# Side-chain swaps in a nanobody against Cas8c/Csd1

The target is the subtype I-C CRISPR-associated protein Cas8c/Csd1 from Lachnospiraceae.

Target sequence: MSLNEESRNRDYLYGRLLAMADRIEYRTFDRDEDGKRVTNAKRYMNAFAQHPYQTWKVLEERIQPYLQKLDIKERNSYNKTLDEIYELFDEKEFTNNDRLEGLYLLGYHSQSYELKYRPKKAEEEKE

Starting nanobody, numbered sequentially along the chain: QVQLQESGGGLVQAGGSLRLSCAASGNSISDDLMGWYRQAPGKEREFVAAIDSAGNTAYADSVKGRFTISRDNAKNTVYLQMNSLKPEDTAVYYCASSYDDYWGQGTQVTVSS

In silico complex, binder last:
Amino acid sequence: MSLNEESRNRDYLYGRLLAMADRIEYRTFDRDEDGKRVTNAKRYMNAFAQHPYQTWKVLEERIQPYLQKLDIKERNSYNKTLDEIYELFDEKEFTNNDRLEGLYLLGYHSQSYELKYRPKKAEEEKE
Amino acid sequence: QVQLQESGGGLVQAGGSLRLSCAASGNSISDDLMGWYRQAPGKEREFVAAIDSAGNTAYADSVKGRFTISRDNAKNTVYLQMNSLKPEDTAVYYCASSYDDYWGQGTQVTVSS
Repeated sequence: MSLNEESRNRDYLYGRLLAMADRIEYRTFDRDEDGKRVTNAKRYMNAFAQHPYQTWKVLEERIQPYLQKLDIKERNSYNKTLDEIYELFDEKEFTNNDRLEGLYLLGYHSQSYELKYRPKKAEEEKE
Repeated sequence: QVQLQESGGGLVQAGGSLRLSCAASGNSISDDLMGWYRQAPGKEREFVAAIDSAGNTAYADSVKGRFTISRDNAKNTVYLQMNSLKPEDTAVYYCASSYDDYWGQGTQVTVSS
């Protein structure tokens, strides 16, 4: 399913944020050294679903060092996407800490698929 | 690292049913976000269904009401029950774990009219 870049649904948007946090950290993993390492997004996944606003404050802080490890082009691309997601939130809905329902799964998988299988490598690799 | 093996595909007439299984090994999937994707020839892989560790589910609009995702944590397995199958459901079906970035071979579902 294609990413719905215009959805303003709180749960969908939080799902997108979770996928972003997961990918940003994962992108810094060294395959040989970090084989079975678990990202903070996966570690806090259940807490995130139950208390999304509170848990996001933790995750957002935890991913900052990983963002700084990425090259400037990749970091700027992730920061741009994060800003786009934040712009879609209604402020009242962003601070709504009620548990997430199933639509956050759709947001997570759609954003994760975009990050994994879109040709981002083509942007970094000029022809 | 989790390893996933899809099974249960086959040839079925339109209106029929199939049940897909995704057996996981290497790690428990009981606290994971599990999903099903599908890919028809010449098309992009698309989301079908997902289930979280608390049992919340989500479905693509094209399958909602016809497909049901479920999990059996004791068997470390996720299922996709597919009812009222249509020719447009023809695809290779893949299960996915949030712990791993790779795809297996999948299981072929072919729905004839």

All structures and binding changes here are computer predictions, not laboratory measurements.

## Alanine 50 to tyrosine

In the binder's CDR2, Ala50 rests against target Leu105. With tyrosine here, is the binder predicted to become less sticky?

Yes, less sticky, so the starting design remains the parent. The mutant finds no dependable placement, perhaps because the ring needs more room than this site offers.

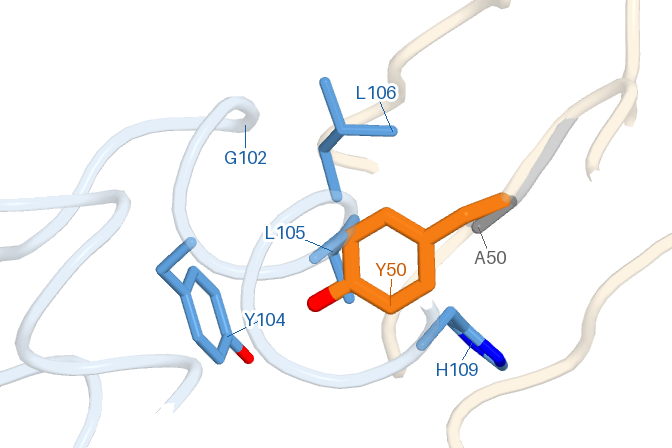
Alanine 50 to tyrosine, overlaid on the parent's pose near Leu105 and His109, with the old side chain gray, the new one orange and target residues blue. These views use one predicted model apiece and draw its polar contacts as dashes; the text counts only contacts that most of the models share.

## Leucine 33 to tyrosine, serine 53 to asparagine

Leu33 in CDR1 touches target Met45, Tyr104 and Leu105, while Ser53 in CDR2 hydrogen-bonds to target Asn46. Would this pair count as affinity-maturing?

No, predicted affinity stays about flat, and the parent stays. Tyr33 meets target Leu18, Met45 and Tyr108, Asn53 loses the hydrogen bond, and binder Arg45 gains a backbone bond to target Met1. Gains and losses may cancel.

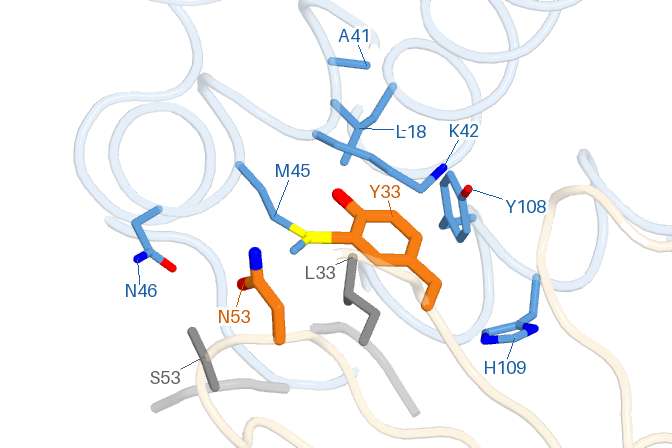
Leucine 33 to tyrosine and serine 53 to asparagine, with target Leu18, Met45, Asn46 and Tyr108.

## Alanine 54 to leucine

Ala54 in CDR2 has no lasting contact with the target. Does leucine strengthen the binder's hold?

Yes, predicted binding strengthens, and this mutant becomes the parent. Leu54 reaches target Ala49 and Gln50, probably burying surface that alanine is too short to cover.

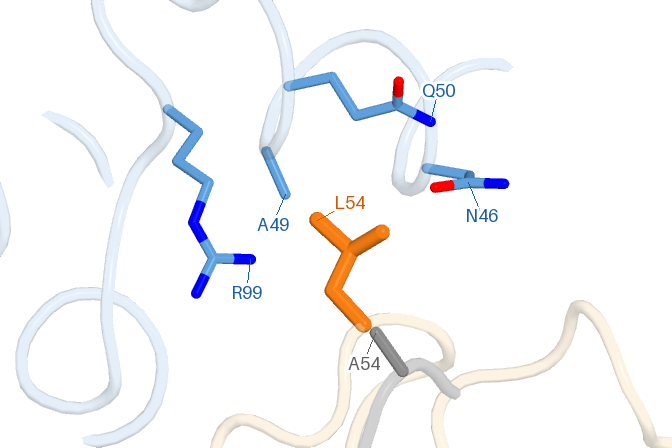
Alanine 54 to leucine, with target Ala49 and Gln50.

## Leucine 33 to phenylalanine, aspartate 52 to tyrosine

Leu33 lies against target Met45 and Leu105, and Asp52 in CDR2 hydrogen-bonds to target Tyr104. Do two aromatic rings improve complementarity?

No, predicted binding worsens sharply, and both are dropped. No convincing complex emerges. Crowding or loss of the aspartate's bond could be responsible, but this mutant cannot separate them.

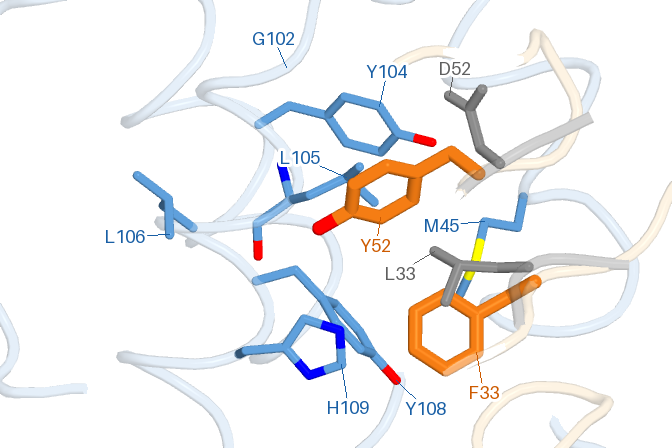
Leucine 33 to phenylalanine and aspartate 52 to tyrosine, overlaid on the parent's pose near target Met45, Tyr104 and Leu105.

## Alanine 50 to serine

In the present parent, Ala50 only grazes target Leu105 and His109. Does serine make the binder less sticky?

No, it is predicted to be stickier, and Ser50 is carried forward. It hydrogen-bonds to target His109, while binder Asn56 settles against target Tyr104. A small hydroxyl-bearing side chain seems to reach the histidine without tyrosine's bulk.

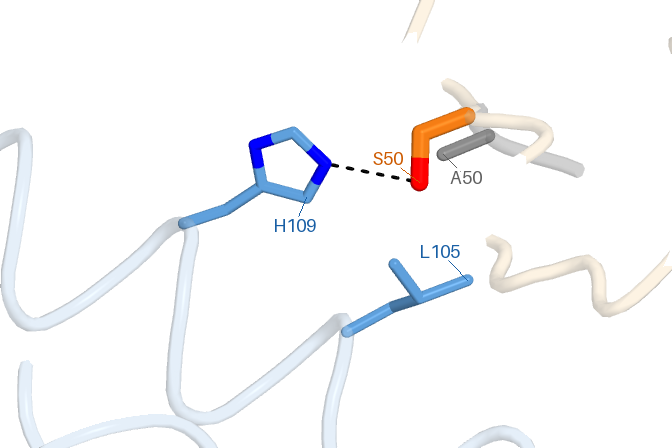
Alanine 50 to serine, with target Leu105 and His109.

## Aspartate 52 to arginine, tyrosine 99 to phenylalanine

Asp52 bonds to target Tyr104, and Tyr99 in CDR3 leans on target Lys42. Would these swaps mature affinity?

No, they badly erode predicted affinity, and neither is kept. The binder docks differently: Arg52 forms a salt bridge with target Asp71, and Phe99 lies around target Tyr78. The charge reversal may disrupt the original fit, though neither swap is tested alone.

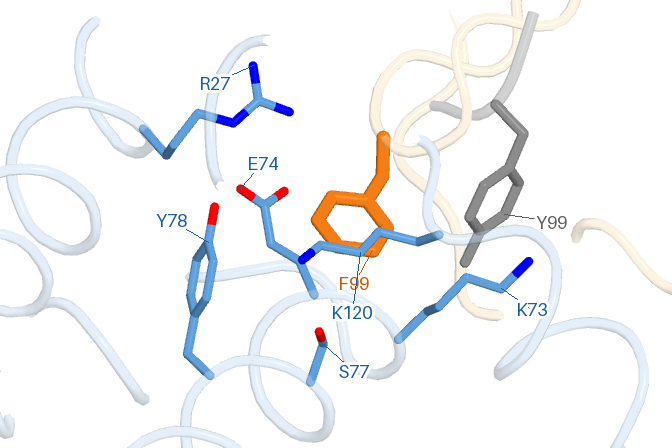
Tyrosine 99 to phenylalanine, with the old binder overlaid on the new pose near target Lys73, Glu74, Ser77 and Tyr78.

## Leucine 33 to serine

Leu33 now nestles among target Met45, Leu105, Tyr108 and His109. Does serine tighten the hold?

No, predicted binding gets much weaker, so leucine stays. Ser33 merely brushes target Met45, Leu105 and His109. A short polar side chain probably leaves this largely hydrophobic patch underfilled.

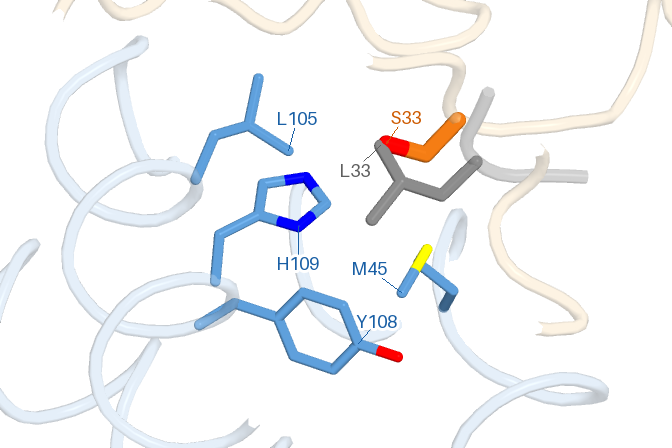
Leucine 33 to serine, with target Met45, Leu105, Tyr108 and His109.

## Aspartate 52 to asparagine

Asp52 hydrogen-bonds to target Tyr104. Does its neutral counterpart improve the fit?

No, predicted binding is far worse, and aspartate stays. The mutant has no reliable docking position. Since the two residues are nearly the same size, the carboxylate itself seems to matter, perhaps as a stronger acceptor for the tyrosine's hydroxyl.

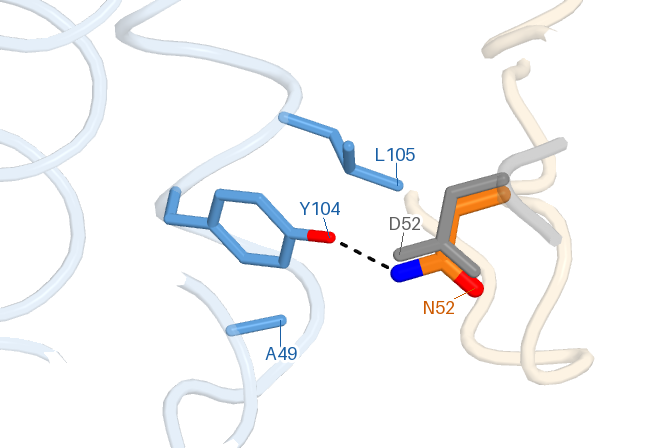
Aspartate 52 to asparagine, with target Ala49, Tyr104 and Leu105.

## Asparagine 56 to tyrosine

Asn56 in CDR2 sits against target Tyr104. With tyrosine in its place, is the binder less sticky?

Yes, far less sticky in the prediction, and the swap is discarded. The complex becomes too uncertain to read contacts from. A large ring may not fit beside the target's loop.

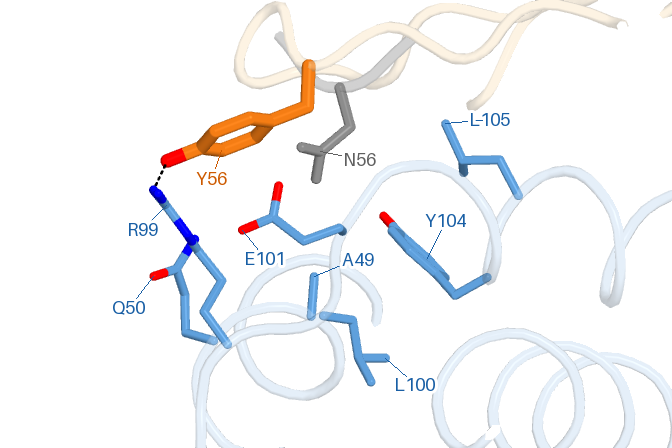
Asparagine 56 to tyrosine, with target Arg99, Leu100, Glu101 and Tyr104.

## Leucine 33 to phenylalanine

Leu33 contacts target Met45, Leu105, Tyr108 and His109. Is phenylalanine, on its own, an affinity-maturing change?

No, it erodes predicted affinity, and the parent stands. Phe33 touches the same residues, so the contacts alone do not explain the loss.

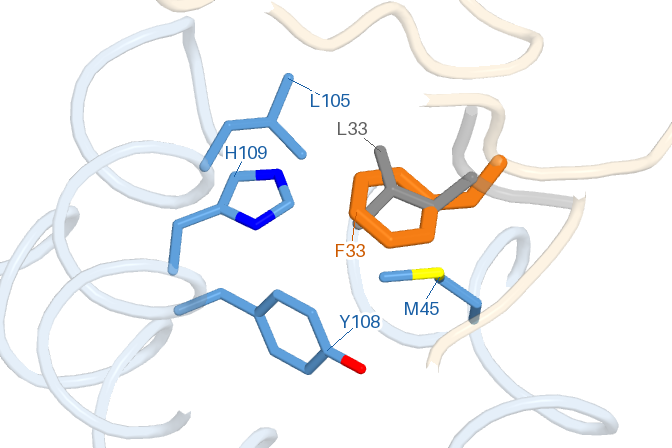
Leucine 33 to phenylalanine, with target Met45, Leu105, Tyr108 and His109.

## Leucine 33 to isoleucine, serine 98 to threonine

Leu33 occupies that same patch, and Ser98 in CDR3 touches target Lys42. Do two β-branched residues strengthen the hold?

Yes, predicted binding strengthens greatly, and both enter the parent. Ile33 keeps target Met45 and Leu105, while Thr98 meets target Tyr108 and makes a backbone hydrogen bond with Lys42. Binder Leu54 also gains contact with target Ala49 and Arg99. Branching near the backbone may steady the loops, but the credit belongs to the pair.

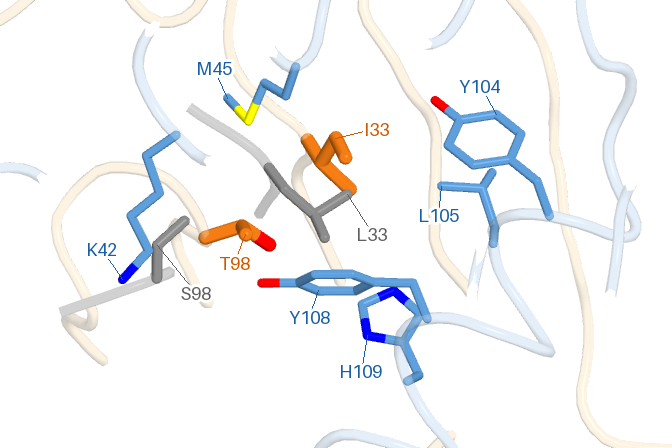
Leucine 33 to isoleucine and serine 98 to threonine, with target Lys42, Met45, Leu105 and Tyr108.

## Aspartate 101 to valine

Asp101 in CDR3 only skims target Lys42. Does valine improve complementarity?

No, predicted binding worsens greatly, so aspartate remains. Val101 is just as peripheral, and binder Tyr99 loses target Val38. The contacts explain little, though the aspartate might support the loop's shape or attract the lysine.

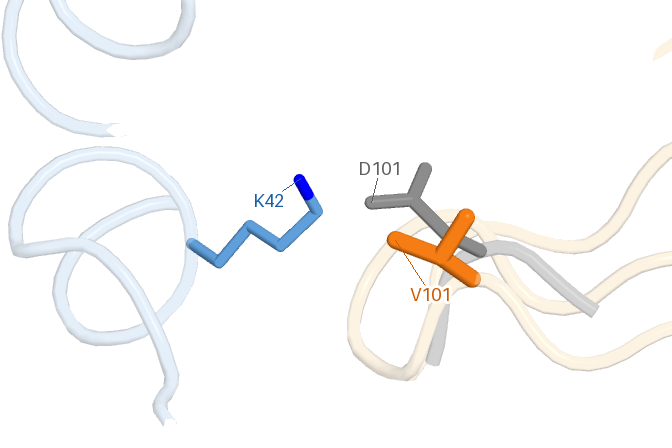
Aspartate 101 to valine, with target Lys42.

## Aspartate 31 to tyrosine

Asp31 in CDR1 makes a backbone hydrogen bond with target Asn46. Does tyrosine leave the binder less sticky?

Yes, it is predicted to be much less sticky, and the parent is retained. That bond disappears, binder Leu54 loses target Gln50 and Arg99, and binder Asn56 trades its bond to the target's Leu100 backbone for one to Arg99. The ring may disturb how both loops sit.

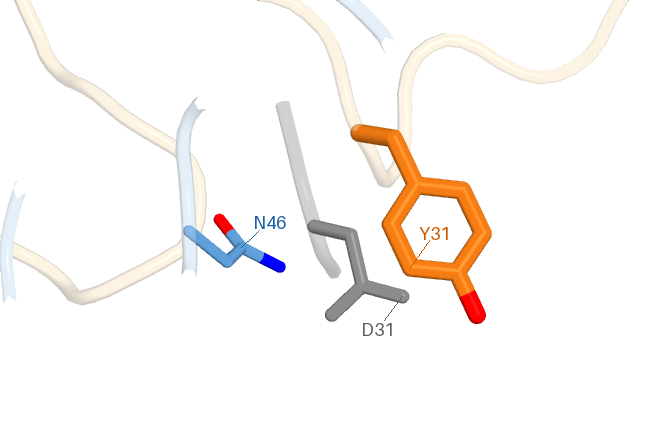
Aspartate 31 to tyrosine, with target Asn46.

## Leucine 54 to alanine

Leu54 covers target Ala49, Gln50 and Arg99. Would returning to alanine mature affinity?

No, predicted affinity falls steeply, and leucine stays. Ala54 scarcely reaches target Asn46, and the binder shifts, losing the hydrogen bonds from its Glu44 to target Tyr113 and from its Asn56 to target Leu100. Leucine apparently helps anchor the whole arrangement.

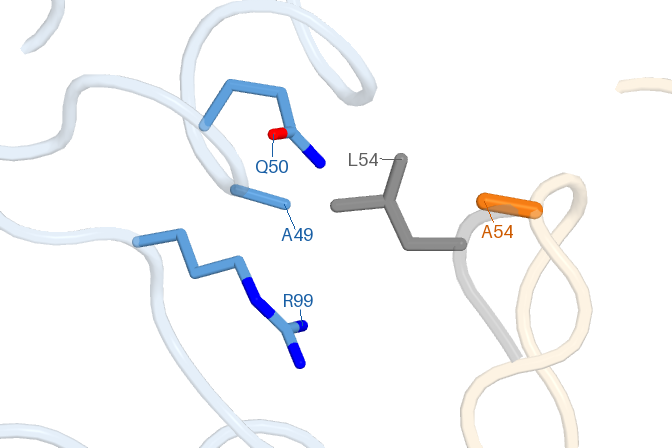
Leucine 54 to alanine, with target Ala49, Gln50 and Arg99.

## Isoleucine 33 to phenylalanine

Ile33 touches target Met45 and Leu105. Does phenylalanine strengthen this parent's hold?

No, predicted binding gets far weaker, and isoleucine stays. Phe33 adds target Tyr108 and His109, but binder Leu54 loses target Arg99, and binder Tyr99 loses target Met45. The ring may gain its contacts at its neighbors' expense.

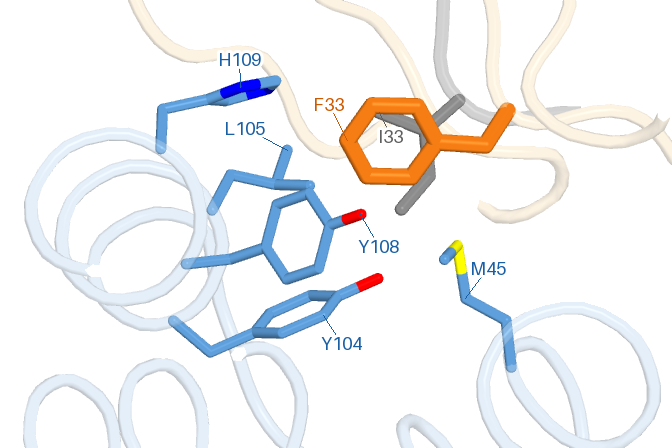
Isoleucine 33 to phenylalanine, with target Met45, Leu105, Tyr108 and His109.

## Threonine 57 to lysine

Thr57 in CDR2 lightly brushes target Gly102 and Leu105. Does lysine improve the fit?

No, predicted binding is essentially unchanged, and threonine stays. Lys57 makes the same faint contacts, probably leaving its charge in solvent.

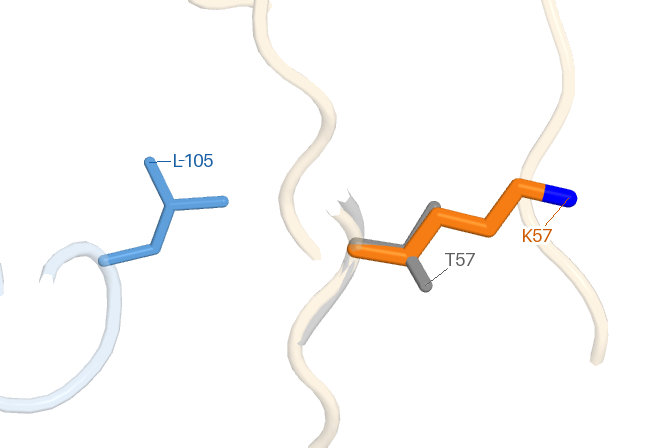
Threonine 57 to lysine, with target Leu105.

## What this target wants from a binder

The best design carries leucine 33 to isoleucine, alanine 50 to serine, alanine 54 to leucine and serine 98 to threonine. Its modelled interface is confident, and its predicted binding far exceeds the starting design's.

Final sequence: QVQLQESGGGLVQAGGSLRLSCAASGNSISDDIMGWYRQAPGKEREFVASIDSLGNTAYADSVKGRFTISRDNAKNTVYLQMNSLKPEDTAVYYCASTYDDYWGQGTQVTVSS

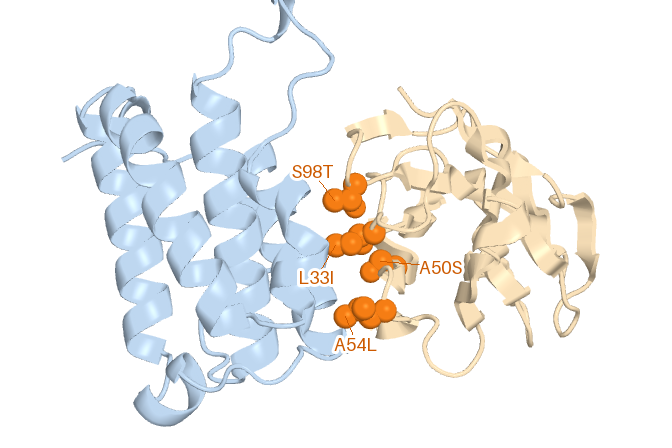
The final complex, with the target pale blue, the binder pale orange and side chains that differ from the start as orange spheres.

The predictions favor a medium-sized aliphatic side chain at binder position 33, against target Met45 and Leu105, ideally isoleucine paired with Thr98. They favor leucine at 54, reaching target Ala49, Gln50 and Arg99.

Around these, they favor compact polar binder residues: Ser50 for target His109, Asp52 for target Tyr104, Asn56 for the target's Leu100 backbone, and Asp31 beside target Asn46. Binder Asp101 is worth keeping despite its slight contact, while position 57 tolerates lysine. The framework's Tyr37 and Phe47 also meet target His109, though neither is varied.

The predictions disfavor tyrosine at binder positions 31, 50 and 56, loss of the carboxylate at 52, and shrinking 33 or 54. Phenylalanine at 33 is repeatedly unfavorable, and tyrosine there only breaks even alongside Asn53.